The target is a DUF2087 domain-containing protein from Rhodobacterales.

Target sequence: MGTQLYLYKPETITRALQNLRAQIIRDGEPGLEHVEALLQLRGDNLGPVPRKAKYHFRRGKLRVAIFAALRSGPCTGPEVVMRVCEAHGLAYEAMYRSVYAQLGQMKKSGYVRHEGRVWLAP

Starting nanobody binder, numbered sequentially along the chain: EVQLVESGGGLVQPGGSLRLSCTASGMIFNIDEMGWYRQAPGNQRELAATIYPYGDTYYADSVKGRFTISRDKNTVYLQMNSLKPEDTAVYYCHLNLYSRYRGVVDYWGQGTQVTVSS

Folding the sequences together gives this model.
């Protein structure tokens, strides 16, 4: 008894790998590096990550967490993400998009600015 | 191992244009920021432009309105218009990645020379 191969279109394979990456991050499973390497070899972007912050931050709470991270001085973007994650027990991979999106919105609203790579409150 | 390969530098007359590109290869994780730094002779390396995950950008005051940063997957571009002699520098591609094993790590290209001279 043999196994029949089914050959997927390239876009289907890209989406499957991106979805697998998101599930590995969500579930804390091994293999993240290997899925990311396959996406890179194919010339694909890594795709979205699970957004745990939307389910754990009520309106305005992520902004408050970012201000708390900036309280001790200017931070680079990755430092803001790490400080928010450390303070709230969250994974960096789950949070970085939400933090960068919120920083961008806060910059539009005049609540923060950045000089070079560092973010700071006015 | 992540490697950055820049291209697009060269010699151009004042008022001219160049387009730099930089492609990241190797083990790619969560790319947070990609950007361009420059270093003129005798000066410290300075940030020229950065692009963030949602397409937000930052430009140094000295290049605003003349330079445009953009990103497509693992490649970042810098369109440099209305070039001035003071833009003469080595331009370095920069990115940072998050890895669960190493944390946030910065990567730098080898640099590409841009010379603006008549």
């Amino acid at each position: 008894m043999g196994t029949q191969l089914y050959l997927y279109k390239p876009e289907t394979i890209t989406r499957a790998l991106q979805n697998l990456r998101a599930q590995i991050i969500r579930d804390g499973e091994p293999g993240l590096e290997h899925v990311e390497a396959l996406l890179q070899l194919r010339g694909d972007n890594l795709g979205p990550v699970p957004r745990k912050a939307k389910y754990h931050f009520r309106r305005g709470k992520l902004r408050v967490a970012i201000f708390a991270a900036l309280r001790s001085g200017p931070c680079t973007g990755p430092e803001v993400v790490m400080r928010v994650c450390e303070a709230h027990g969250l994974a960096y991979e789950a949070m970085y998009r939400s933090v960068y999106a919120q920083l961008g919105q806060m910059k539009k609203s005049g609540y923060v600015r950045h000089e070079g790579r560092v973010w700071l409150a006015p | 191992e992540v490697q950055l390969v820049e291209s697009g530098g060269g010699l151009v007359q004042p008022g001219g244009s160049l387009r730099l590109s930089c492609t990241a290869s190797g083990m790619i994780f969560n790319i947070d920021e990609m950007g361009w730094y420059r270093q003129a002779p005798g000066n410290q390396r300075e940030l020229a432009a950065t692009i963030y995950p949602y397409g937000d950008t930052y430009y140094a005051d000295s290049v605003k309105g003349r330079f445009t940063i953009s990103r497509d997957k693992n490649t970042v571009y810098l369109q440099m218009n209305s070039l001035k002699p003071e833009d003469t520098a080595v331009y370095y591609c920069h990115l940072n990645l998050y890895s669960r094993y190493r944390g946030v790590v910065d990567y730098w290209g080898q640099g590409t020379q841009v010379t603006v001279s008549s």

All structures and outcomes here are computed predictions, plausible but unverified by measurement.

Binder Y54 in CDR2 packs against target R97 and A101. Does the Y54G variant gain or lose affinity?

Prediction: Neither; affinity is about the same, and the starting design remains the running best. Glycine makes no steady contact, suggesting that this ring contributes little.

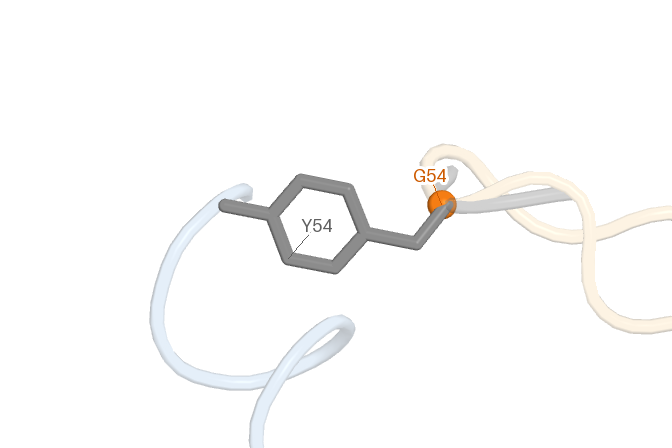
Y54G, with no target residue near enough to draw; close-ups show old side chains gray, new ones orange and target residues blue. Only one of the repeated predictions is pictured each time, with dashes for its possible hydrogen bonds; the text follows the consensus of the predictions, so the two can differ.

Binder D106 in CDR3 forms a salt bridge with R117, on a target loop. Following D106I, how does binding compare with the running best?

Prediction: It is worse, so the swap is dropped. The variant has no reliable pose, but a hydrophobic side chain is probably a poor neighbour for the charged tip of arginine.

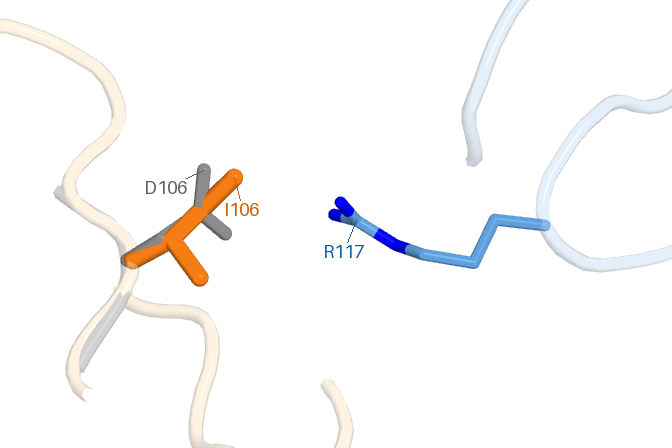
D106I beside target R117.

Binder N96 in CDR3 grazes target P78 and R117. Does N96R enhance binding?

Prediction: No, it reduces binding, and N96 stays. The pose is uncertain; a long, positive side chain may crowd this spot and repel target R117.

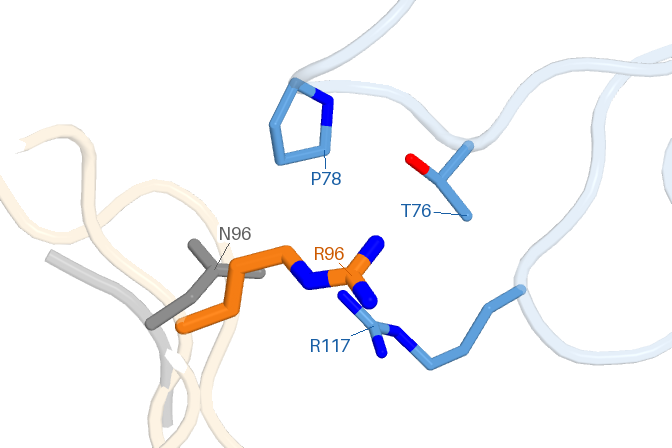
N96R with target T76, P78 and R117.

Binder Y58 in CDR2 packs on target H114 and G116 and hydrogen-bonds to the G116 backbone, while binder Y98 in CDR3 rests on target Y92 and E93. Does Y58F/Y98R gain or lose affinity?

Prediction: It loses a great deal and is discarded. No clear pose emerges. One swap removes a hydroxyl and the other an aromatic ring, and either could be responsible.

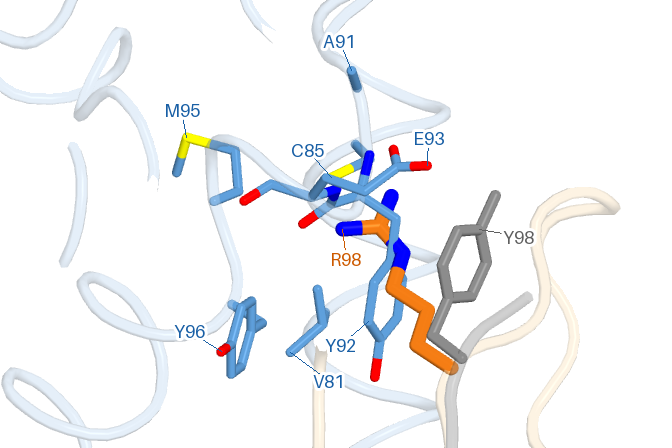
Y98R near target Y92, E93 and Y96.

Binder F29 in CDR1 only brushes target L46. How does F29A compare with the running best?

Prediction: It binds comparably and is not adopted. Alanine lightly touches target R21 and L46, so the large ring seems to add little at this edge of the interface.

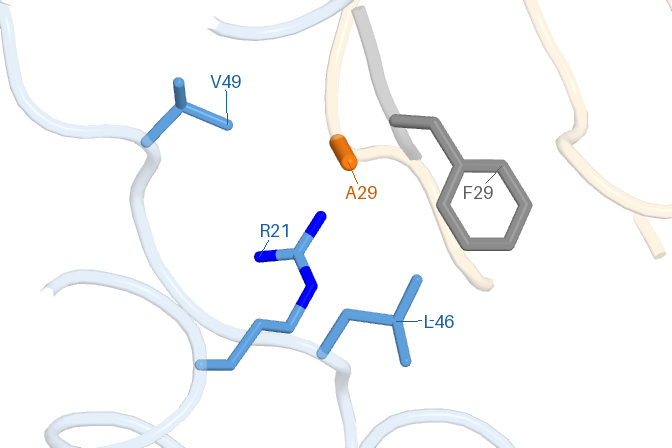
F29A with target R21, L46 and V49.

Binder D32 in CDR1 hydrogen-bonds to target Y92 and packs against Y92 and Y100. Binder Y101 in CDR3 touches and hydrogen-bonds to target E33. Does D32R/Y101M enhance binding?

Prediction: No, it sharply reduces binding, and neither swap is kept. The model cannot place the binder with confidence. Arginine may be too long to fit among the target's tyrosines, though the effect of methionine cannot be separated out.

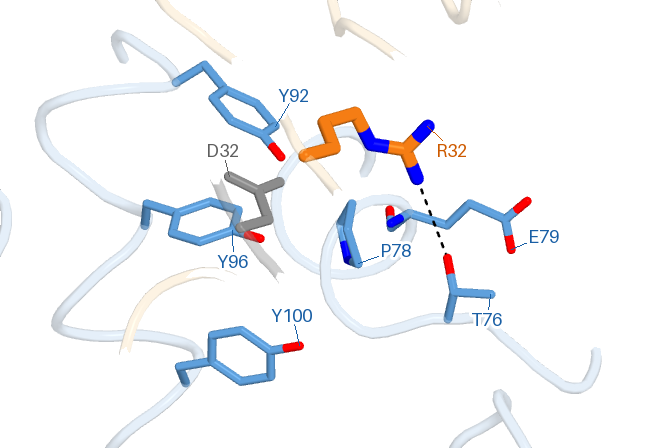
D32R among target P78, Y92, Y96 and Y100.

In CDR1, binder I28 skims target L46, and binder I31 skims target Y96. Is affinity gained or lost with I28Y/I31F?

Prediction: Neither, and the running best stands. The new tyrosine packs on target Q40, the phenylalanine finds no steady partner, and binder Y37 and N96 gain hydrogen bonds to target R117. These added contacts bring no evident benefit.

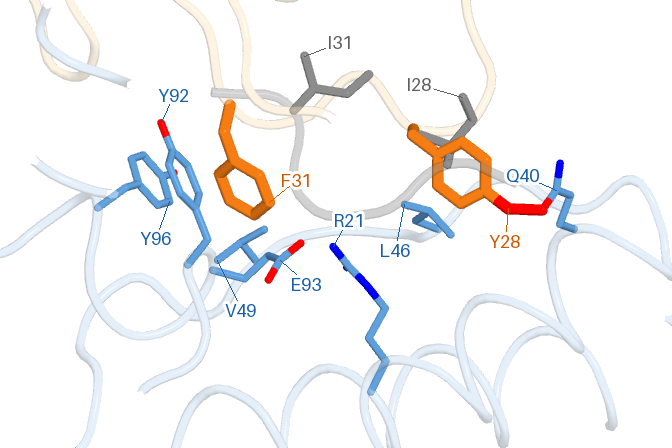
I28Y/I31F with target residues including Q40, L46 and Y96.

Binder Y58 lies against target H114 and G116, and binder D106 pairs with target R117. Following Y58I/D106L, how does binding compare?

Prediction: It is worse, and the pair is set aside. Without a dependable pose the cause is uncertain. The result agrees with D106I, which also puts a hydrophobic group near arginine, but losing the tyrosine may contribute.

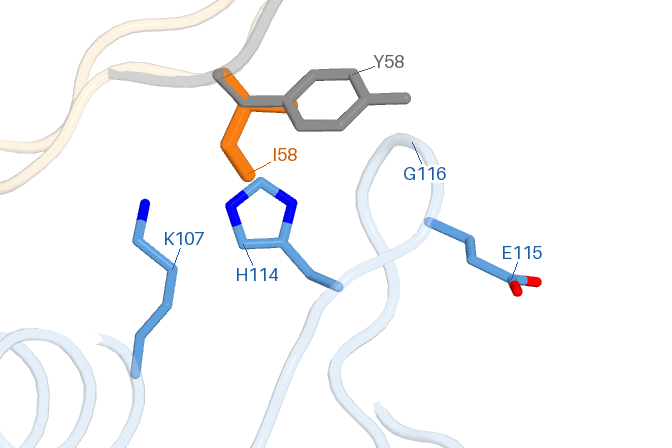
Y58I with target K107, H114, E115 and G116.

Binder Y98 packs on the target's helical residues Y92 and E93. Does Y98W enhance binding?

Prediction: No, binding is essentially unaltered, and tyrosine stays. Tryptophan covers the same residues, while binder Y52 gains a hydrogen bond to target H114. Either aromatic ring seems to suit this surface.

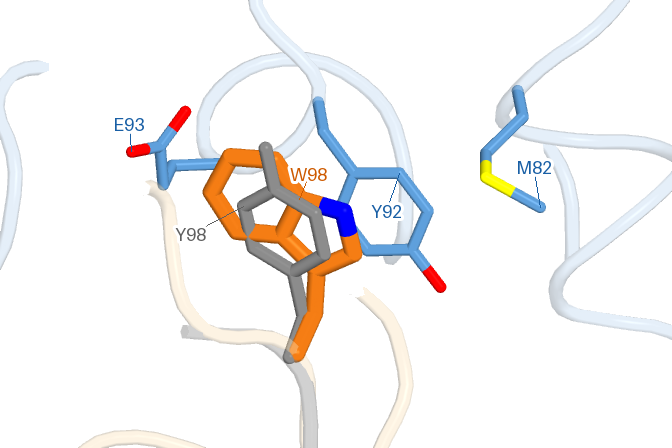
Y98W with target M82, Y92 and E93.

Binder D32 sits against target Y92 and Y100, hydrogen-bonding to Y92. Does D32S gain or lose affinity?

Prediction: Neither, so it is not carried forward. Serine keeps the hydrogen bond and the contact with Y100 but no longer packs on Y92. A negative charge appears unnecessary here.

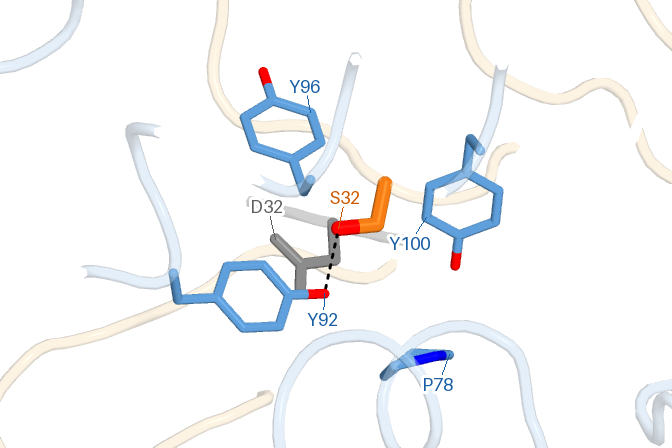
D32S among target P78, Y92, Y96 and Y100.

Binder F29 makes only glancing contact with target L46. After F29I, how does binding compare with the running best?

Prediction: It is comparable, and F29 stays. Isoleucine packs on L46; binder N30 gains a hydrogen bond to target Y96, and binder R100 loses contact with target L32. As with alanine, side-chain size seems to matter little.

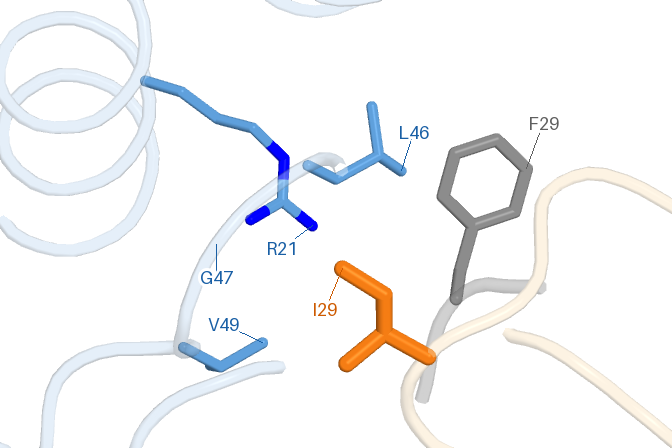
F29I with target R21, L46, G47 and V49.

Binder Y52 in CDR2 nestles against target Y100, H114 and W119, and binder Y98 against target Y92 and E93. Does Y52E/Y98D enhance binding?

Prediction: No, it greatly reduces binding and is dropped. No trustworthy pose is found. Both swaps trade ring packing for negative charge, one in an aromatic patch and one beside the acidic E93, so either could do harm.

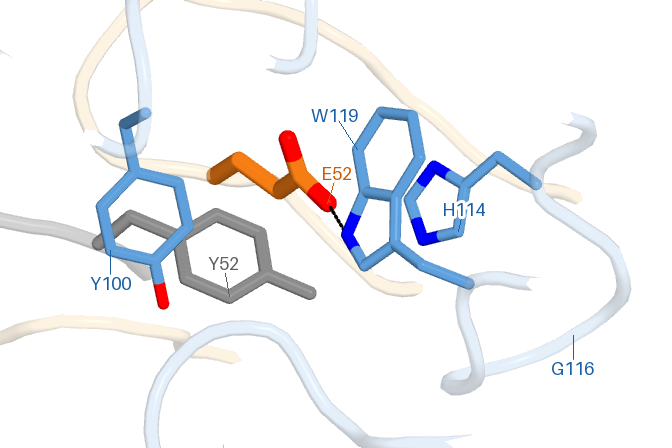
Y52E with target Y100, H114, G116 and W119.

Binder D32 hydrogen-bonds to target Y92 and also leans on target Y100. Does D32N gain or lose affinity?

Prediction: It gains substantially and becomes the running best. Asparagine keeps aspartate's contacts and adds packing on target P78. A neutral amide probably costs less to bury among these rings than a charged carboxylate. Serine is neutral too but brings no gain, so filling the space likely matters as well. Binder Y52 also hydrogen-bonds to target H114, although that bond appears with Y98W without benefit.

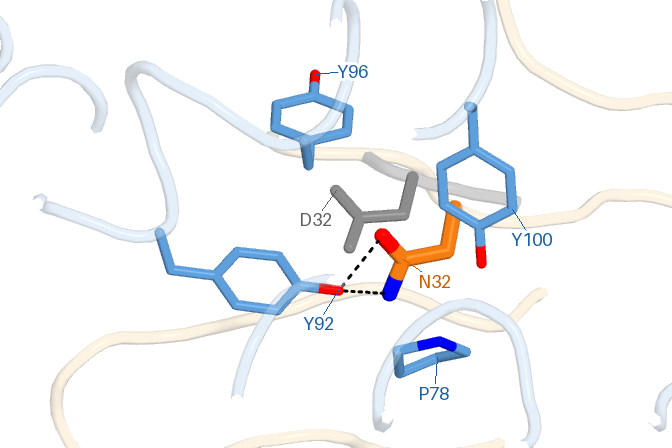
D32N among target P78, Y92, Y96 and Y100.

Binder E33 in CDR1 hydrogen-bonds to target Y100 and forms a salt bridge with target R117, whereas binder S99 in CDR3 has no steady contact. How does E33Q/S99Y compare with the running best?

Prediction: It binds far worse, so only D32N carries forward. The pose is unresolved. Glutamine cannot form the salt bridge, a plausible cause, but the bulky tyrosine might also disturb CDR3.

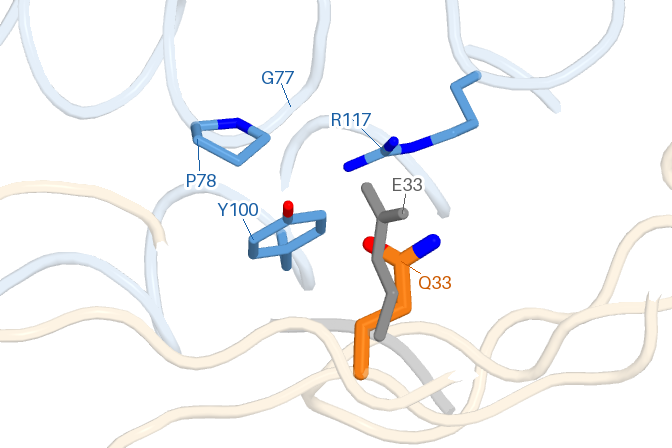
E33Q with target G77, P78, Y100 and R117.

Binder N30 in CDR1 packs on target E93 and Y96, and binder N96 lightly touches target P78 and R117. Does N30D/N96D enhance binding?

Prediction: No, it reduces binding markedly, and both asparagines stay. Yet binder D30 forms salt bridges with target R21 and R97 and a hydrogen bond with Y96, while binder D96 pairs with target R117. Repulsion between D30 and nearby target E36, or the cost of pulling new charges out of water, may outweigh those bonds.

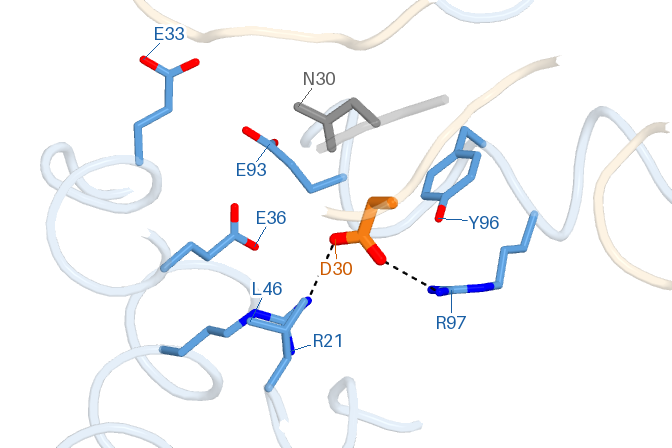
N30D with target residues including R21, E36, Y96 and R97.

Binder Y52 packs on target Y100 and H114 and hydrogen-bonds to H114, while binder Y101 now only grazes target E33 and H34. Does Y52F/Y101F gain or lose affinity?

Prediction: It gains, and the pair joins D32N in the running best. Binder F52 packs on target Y100, H114, R117 and W119, while binder F101 has no steady contact. Binder E33 and T50 gain packing on R117. Without its hydroxyl, the ring at 52 may settle more snugly, though neither swap is tested alone.

Some contacts disappear: binder P53 with target Y96, the backbone hydrogen bond from binder T57 to target K107, and the salt bridge from binder D106 to R117. That bridge therefore seems dispensable in this design.

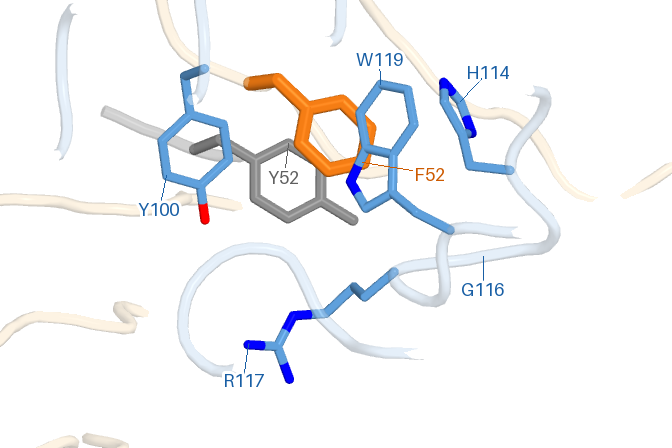
Y52F with target Y100, H114, G116, R117 and W119.

Binder T57 in CDR2 now only brushes target K107 and H114. Following T57N, how does binding compare with the running best?

Prediction: It is comparable, and threonine stays. Asparagine just skims H114, so neither small polar side chain seems to contribute much.

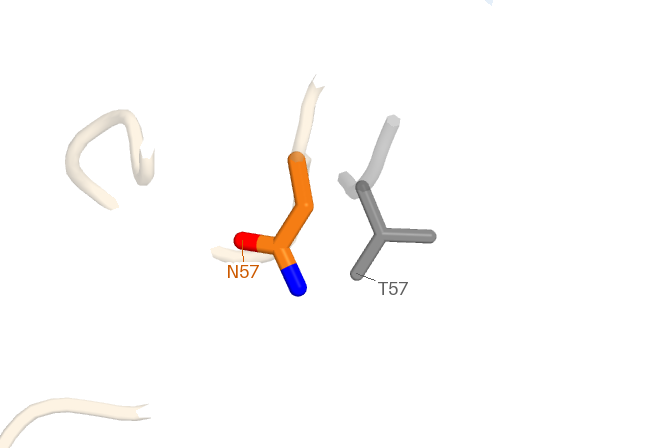
T57N, with no target residue near enough to draw.

The best design overall carries D32N/Y52F/Y101F. It is predicted to bind far better than the start, with moderate confidence in the modelled interface.

Final sequence: EVQLVESGGGLVQPGGSLRLSCTASGMIFNINEMGWYRQAPGNQRELAATIFPYGDTYYADSVKGRFTISRDKNTVYLQMNSLKPEDTAVYYCHLNLYSRFRGVVDYWGQGTQVTVSS

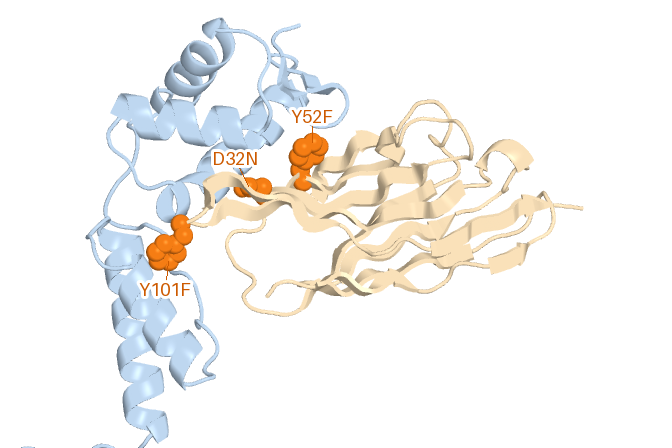
The final complex, with the target pale blue, the binder pale orange and the changed side chains as orange spheres.

What, then, does this target want? The predictions favor a binder that covers the helical surface around target Y92 and Y100 and reaches the strand and loop from H114 to W119. The clearest preference is at binder position 32, where neutral asparagine packs among target P78, Y92 and Y100 while hydrogen-bonding to Y92. They also favor aromatic rings at binder 52, 58 and 98: phenylalanine, tyrosine, and tyrosine or tryptophan, respectively. Binder glutamate 33 is worth keeping against target Y100 and R117. The support for 33, 52 and 58 comes only from paired swaps. Binder positions 28, 29, 31, 54 and 57 appear tolerant.

The predictions disfavor arginine at binder 96 and aliphatic residues at 106, both near target R117. They also caution, again from paired swaps, against arginine at binder 32, charged replacements for the rings at 52 and 98, and adding acids at 30 and 96 together, even when new salt bridges form.